Biochemist: The target is an XRE-family helix-turn-helix transcriptional regulator from Rhizobiaceae: MTRPDHHPEITSHMASFIRDRRKALGLSLDDVANRMGSSKAHIWELENGRSKNPTLWMILGLCEALQCSLNALIGKDVSQPLFTESEMALIDAHRKIFGGPSQ

The starting minibinder is: PSPKVLAMFEGQSGERQRNLHILAELMEEVMKAAGLSEEQQEKISMEMVKMAFDKDLTLFEFLDAFGKRVAEAAAAN

Predicted starting complex, target first:
Amino acid sequence: MTRPDHHPEITSHMASFIRDRRKALGLSLDDVANRMGSSKAHIWELENGRSKNPTLWMILGLCEALQCSLNALIGKDVSQPLFTESEMALIDAHRKIFGGPSQ
Amino acid sequence: PSPKVLAMFEGQSGERQRNLHILAELMEEVMKAAGLSEEQQEKISMEMVKMAFDKDLTLFEFLDAFGKRVAEAAAAN
């Protein structure tokens, strides 16, 4: 159904998740942008589904800024994908790099 | 990540190096769970990082390319 470079259901999920997660963390658009070295406008575009195919670098920065797994961000707990069970792997990788929840 | 993979991060900004470390750790955890050897993990990590540098990968391009690499390696085991 979806073309390889066009996944509207993932784009829509990401938009809602980013907004909801940001609000749950009590963060403004500026707060998220500052955490990942991006602009407020860029975050706004993602939250509104206007950024349909973001770069990998943007996505990784967003996972760090919103303290979420890649699977949660894209809404795909796809059986037998490369990222099955990836929520724990992403959390463990983040902990190894940053030494836990604090810096 | 192995020294060979870490060497690929040289010359990148501090922010980019942090993101590359996150990516490398994520890929290694997935590949380990798939039963890939450390040599397979290193090779695939280097291929994916090189691809990211040679081409400004989108999320969807990364998911597709990484999946194919892991599936190919697992089938060879």

Structural biologist: The structures are computed rather than measured, so every effect on binding is a prediction too.

Biochemist: The binder's Phe60, in helix 4, rests against target Asp5, His7, Ile10 and Asn53. Does Phe60Thr bind more tightly than the starting design?

Structural biologist: No, it is predicted to bind less tightly. Thr60 hydrogen-bonds to target Asn53 but loses the ring's packing, and the binder shifts, breaking its Arg18 salt bridge to target Glu64. Threonine is probably too small to cover this surface. The start remains our working design.

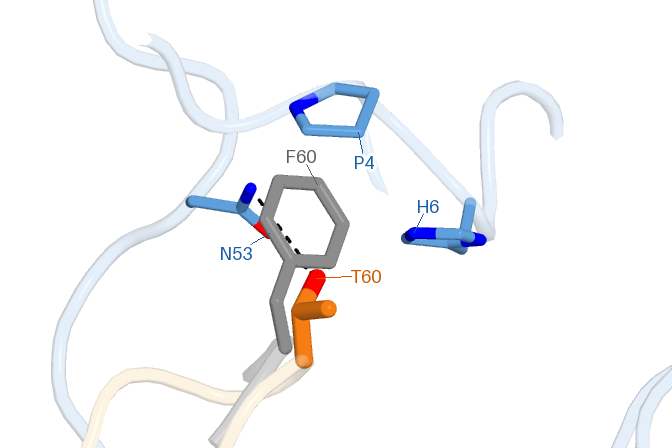
Phe60Thr, with the old side chain gray, the new one orange, and target Pro4, His6 and Asn53 blue. These views use one predicted model apiece and draw its polar contacts as dashes; only those that persist from model to model count as bonds in the text.

Biochemist: Binder Val30, in helix 2, touches target Phe83. If we introduce Val30Phe, should we expect improvement?

Structural biologist: No, expect a decline. The ring reaches target Ile91 and Ile97 as well as Phe83, but the binder moves. Accommodating that bulk may cost more than the added contacts repay.

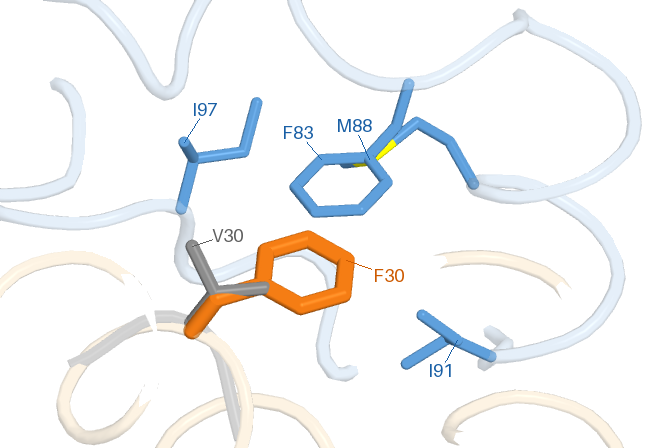
Val30Phe beside target Phe83, Met88, Ile91 and Ile97.

Biochemist: Leu57, in a binder loop, shares a backbone hydrogen bond with target Leu56. True or false: Leu57Thr and the working design bind about equally?

Structural biologist: False; the variant is predicted to bind worse. The backbone bond survives, but binder Leu20 leaves target Trp57, and binder Leu23 leaves target Leu56 and Leu60. The loop leucine may help hold helix 2 in position.

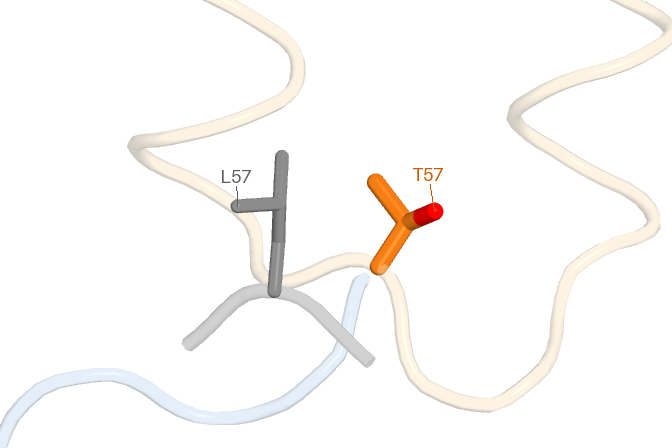
Leu57Thr, with no target residue near enough to show.

Biochemist: Back to the binder ring lying against target His7 and Ile10. Is my colleague right that Phe60Tyr binds more poorly than the working design?

Structural biologist: No, predicted binding is comparable. Tyrosine contacts target Pro4, His7, Ile10 and Asn53, and hydrogen-bonds to the backbone of His7 and Lys52. Given the threonine result, the ring seems to matter most, while the new bonds may only replace bonds to water. We keep phenylalanine.

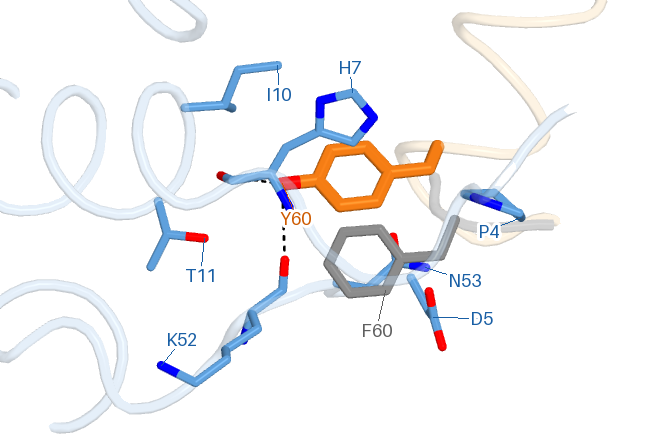
Phe60Tyr among target residues including Pro4, His7, Ile10, Lys52 and Asn53.

Biochemist: Binder Phe53, in helix 3, has no consistent target contact. How does Phe53Ile affect the thermodynamic favourability of binding?

Structural biologist: It goes up in the prediction. Isoleucine only grazes target Trp57, but the binder resettles, bringing its Arg18 against target Glu64 and its Leu59 against target Ile74. The benefit is probably indirect, through how the helices sit. This becomes the working design.

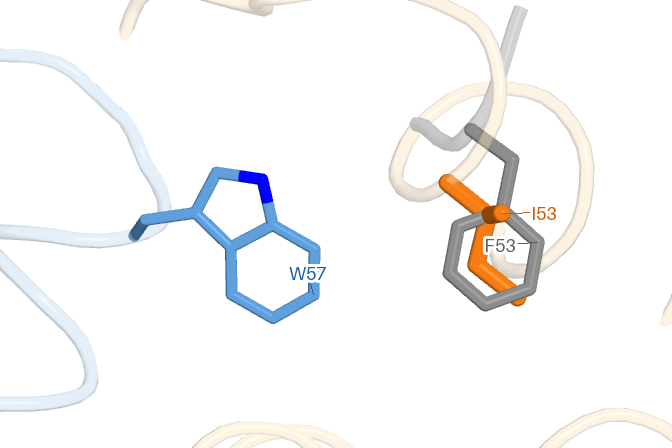
Phe53Ile near target Trp57.

Biochemist: Binder Leu23, in helix 2, nestles against target Leu56 and Leu60. Does Leu23Tyr bind more tightly than the working design?

Structural biologist: No, less tightly, as modelled. Tyrosine keeps both partners and adds target Trp57, but the binder shifts and its Asn19 loses target Leu60. A long ring with a polar tip may fit this hydrophobic patch poorly.

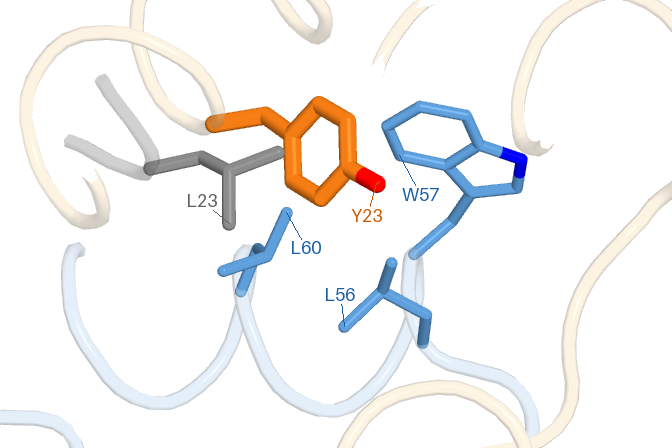
Leu23Tyr with target Leu56, Trp57 and Leu60.

Biochemist: Binder Pro3, in helix 1, makes no lasting contact with the target. Should we expect Pro3Ala to improve binding?

Structural biologist: No, expect no meaningful change. Alanine doesn't engage the target either, which likely explains the indifference, although binder Leu59 slips off target Ile74. Proline stays.

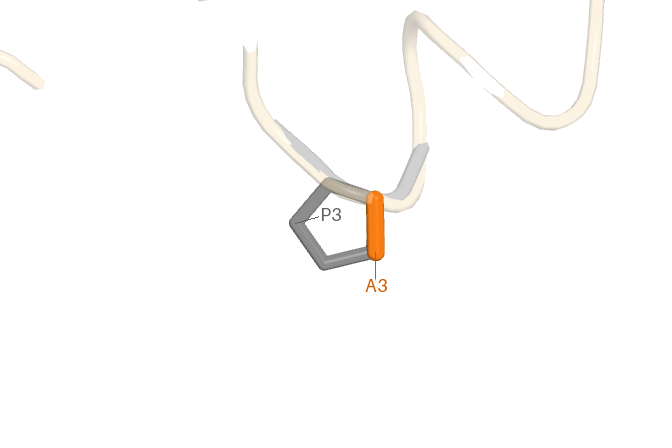
Pro3Ala, with no target residue close enough to draw.

Biochemist: Binder Arg16, in helix 2, lies against target Trp57. Suppose I claim that Arg16Glu and the working design bind about equally. True or false?

Structural biologist: False; the variant is predicted to bind better. Glutamate still lies against Trp57, and in the adjusted pose binder Ile22 meets target Leu60 and Cys63. That packing may outweigh binder Glu15 approaching the like-charged target Glu64, though the contacts don't show why reversing the charge helps. We carry Arg16Glu forward.

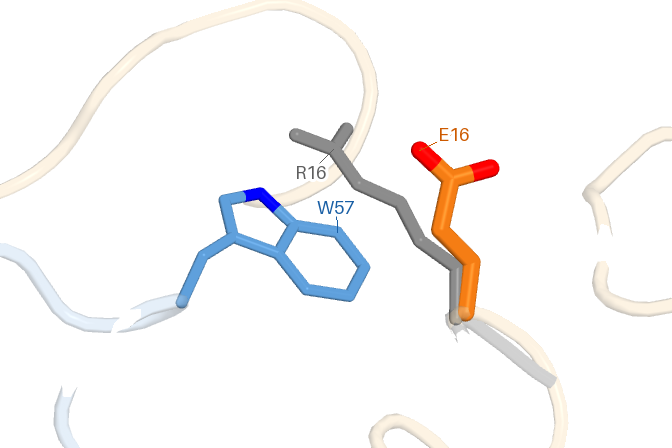
Arg16Glu next to target Trp57.

Biochemist: My colleague thinks Glu16Trp, replacing that same glutamate against target Trp57, binds more poorly than the working design. What is your opinion?

Structural biologist: The prediction agrees with your colleague. The new ring also touches Trp57, but binder Arg18 and Asn19 lose their packing against target Glu64 and Leu60, respectively. Both tryptophan and arginine are larger than glutamate, so bulk here may unseat this end of the helix.

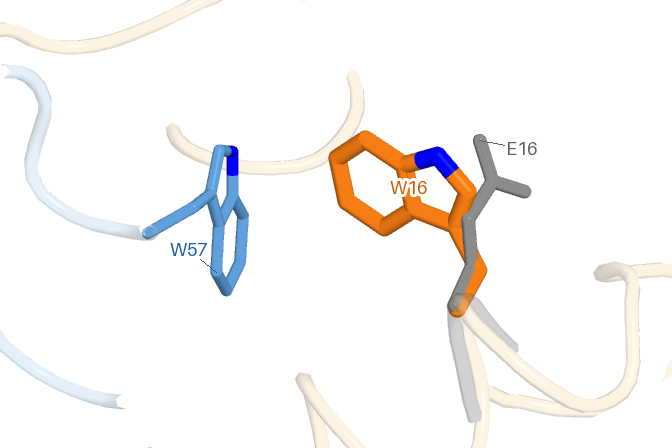
Glu16Trp alongside target Trp57.

Biochemist: Binder Ile22, in helix 2, contacts target Leu60, Cys63 and Glu64. What does Ile22Phe do to the favourability of binding?

Structural biologist: It is predicted to go down. Phenylalanine retains only target Leu60, and binder Glu16 comes away from target Trp57. A compact, branched side chain probably follows this helical surface better than a flat ring.

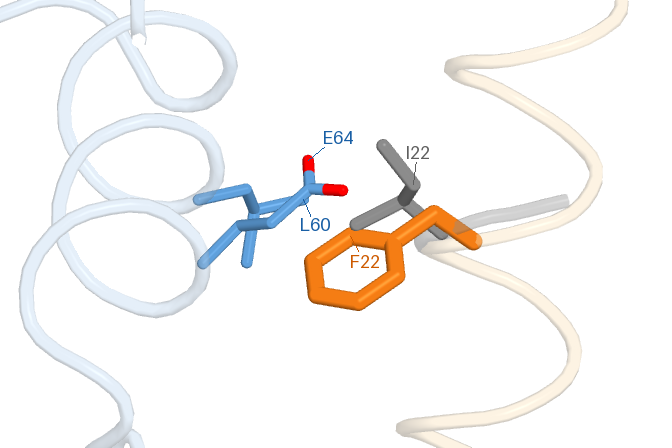
Ile22Phe with target Leu60 and Glu64.

Biochemist: Binder Ala71, in helix 4, sits against target Phe83 and Ile91. Does Ala71Val bind more tightly than the working design?

Structural biologist: No, computed binding is weaker. Valine keeps the same partners, yet binder Glu16 loses target Trp57 and binder Ile22 loses target Leu60. The site may be too snug for valine, though the local contacts don't explain those distant losses.

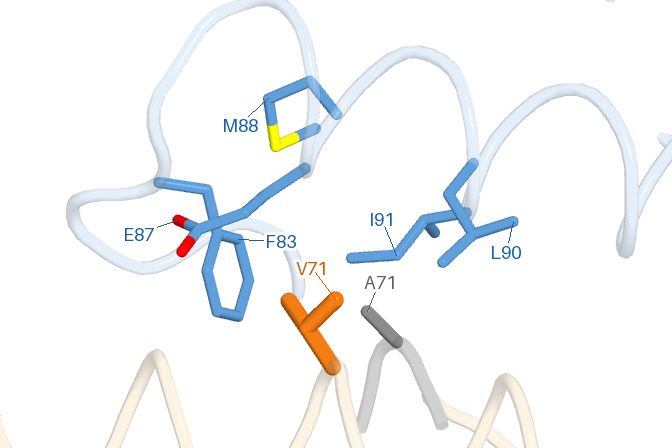
Ala71Val amid target Phe83, Glu87, Met88, Leu90 and Ile91.

Biochemist: Binder Asp64, also in helix 4, hydrogen-bonds to target His7 and lies near the like-charged target Glu87. If we introduce Asp64Glu, should the binder improve?

Structural biologist: No, expect a decline. Glutamate loses the histidine bond and merely brushes target Arg3 as the binder shifts. The charge is unchanged, so aspartate's shorter reach probably places the carboxylate better.

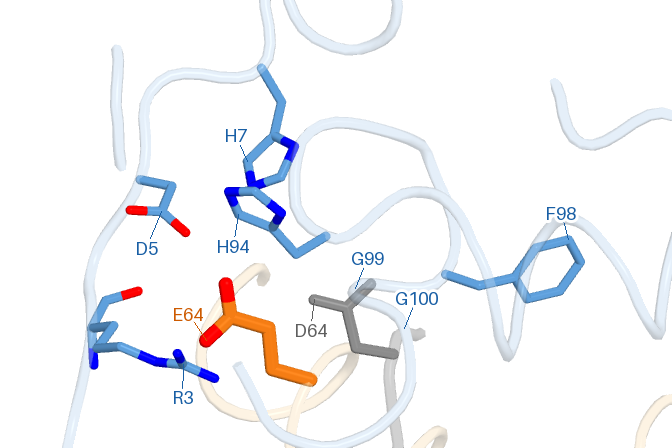
Asp64Glu with target residues including Arg3, Asp5, His7 and His94.

Biochemist: Return to binder Leu23, against target Leu56 and Leu60. True or false: Leu23Arg and the working design bind about equally?

Structural biologist: False; predicted binding is far worse. Arginine holds only target Leu56, while binder Glu16 and Arg18 lose their packing against target Trp57 and Glu64. Pushing a charge onto a leucine patch likely carries a heavy cost in shedding water.

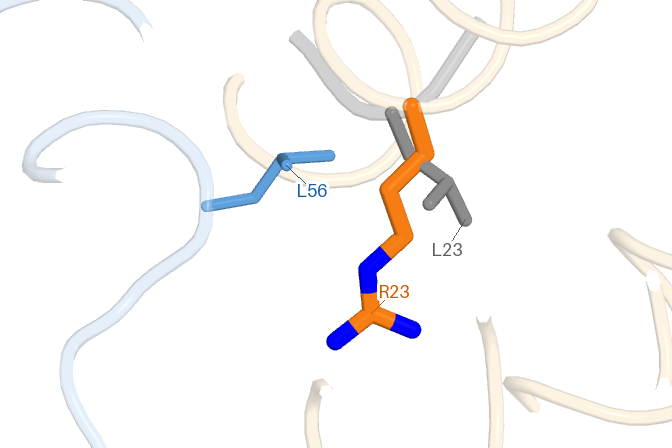
Leu23Arg beside target Leu56.

Biochemist: Binder Leu26, in helix 2, touches target Leu70 and Asn71. Is it true, as my colleague thinks, that Leu26Tyr binds more poorly than the working design?

Structural biologist: No, it is predicted to bind more strongly. Tyrosine keeps those partners and extends to target Ile74, while binder Ala71 and Ala75 gain target Glu87 and Leu90. There seems to be room here for a ring without displacing the binder. Leu26Tyr joins the working design.

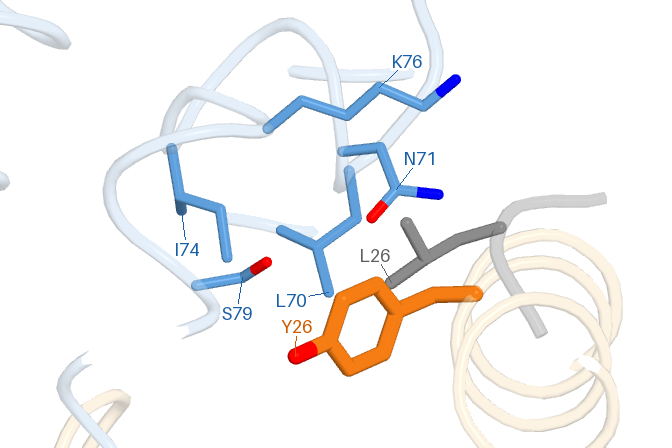
Leu26Tyr with target Leu70, Asn71, Ile74, Lys76 and Ser79.

Biochemist: Binder Asn19, in helix 2, leans on target Trp57 and Leu60. How does Asn19Gln affect the favourability of binding?

Structural biologist: It is essentially unaffected in the prediction. Glutamine keeps those contacts, reaches target Gly61 and hydrogen-bonds to target Glu64, but the backbone of binder Phe60 loses its bond to target Asn53. The gains and loss may cancel, and asparagine stays.

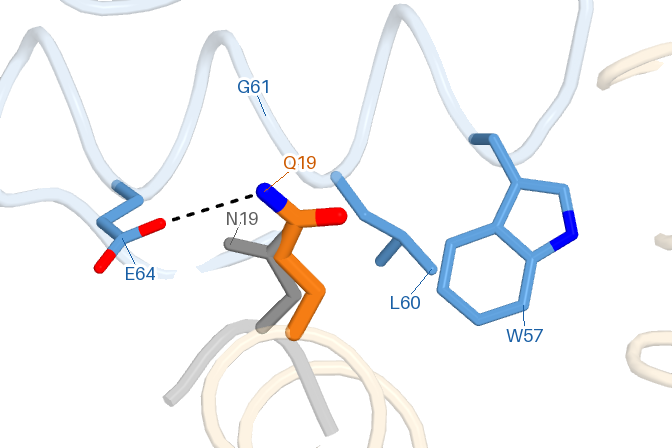
Asn19Gln near target Trp57, Leu60, Gly61 and Glu64.

Biochemist: Lys55, in a binder loop, just skims target Trp57. Does Lys55Glu bind more tightly than the working design?

Structural biologist: No, about as tightly, by prediction. Glutamate has no persistent target contact, and although binder Ala71 and Ala75 lose target Glu87 and Leu90, the position seems too peripheral for its charge to matter. We keep lysine.

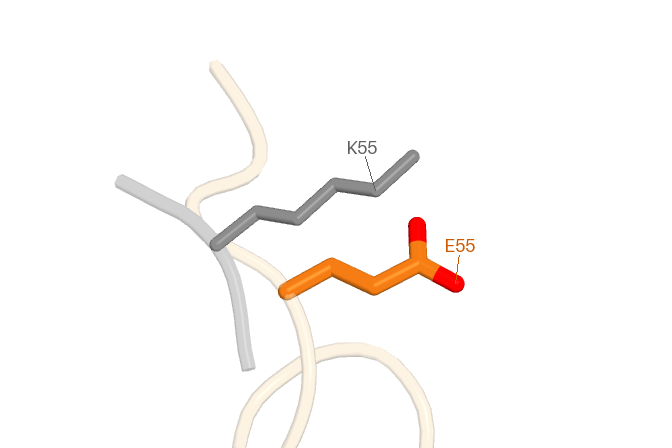
Lys55Glu, with no target residue close enough to appear.

Biochemist: Binder Leu23 still rests on target Leu56 and Leu60. Should we expect improvement from Leu23Trp?

Structural biologist: No, expect a decline. Tryptophan touches both leucines, but the backbones of binder Ala52 and Phe60 lose hydrogen bonds to target Trp57 and Asn53. Together with tyrosine and arginine, this suggests a site suited to a nonpolar side chain of moderate size.

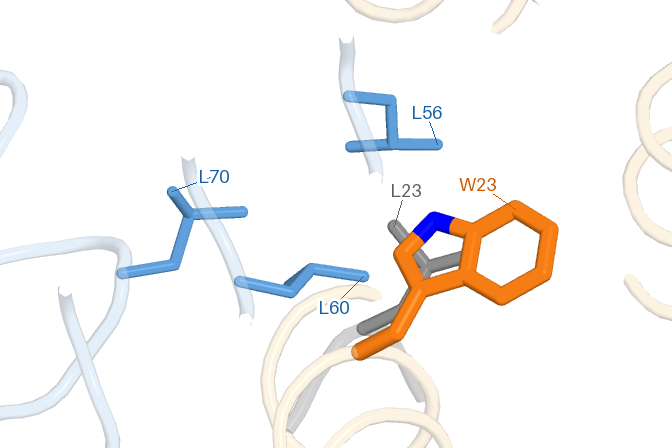
Leu23Trp with target Leu56, Leu60 and Leu70.

Biochemist: Which design comes out best overall?

Structural biologist: The one with the substitutions Arg16Glu/Leu26Tyr/Phe53Ile, predicted to bind far better than the start: PSPKVLAMFEGQSGEEQRNLHILAEYMEEVMKAAGLSEEQQEKISMEMVKMAIDKDLTLFEFLDAFGKRVAEAAAAN

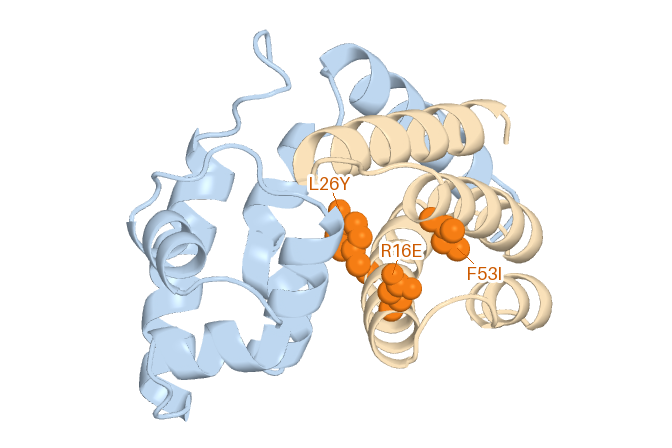
The whole complex, with the target pale blue, the binder pale orange and the Arg16Glu/Leu26Tyr/Phe53Ile side chains as orange spheres.

Biochemist: So what does this target want from a binder?

Structural biologist: The predictions favor closely fitted hydrophobic packing around target Leu56, Trp57 and Leu60, supplied by binder Leu20, Ile22 and Leu23. Along the same helix, they favor glutamate at 16 and tyrosine at 26, whose ring reaches target Leu70, Asn71 and Ile74. Binder Arg18 adds a salt bridge to target Glu64.

Binder Leu57 and Leu59 form backbone hydrogen bonds with target Leu56 and Pro54. In helix 4, the predictions favor an aromatic ring at 60 against target His7 and Ile10, a short aspartate at 64, and a small alanine at 71 against target Phe83 and Ile91. Isoleucine at binder position 53 and leucine at 57 seem to help by setting the pose.

They argue against positive charge at binder position 23 above all, and against rings at 16, 22, 23 or 30. An added contact offers little when it disturbs the fit elsewhere.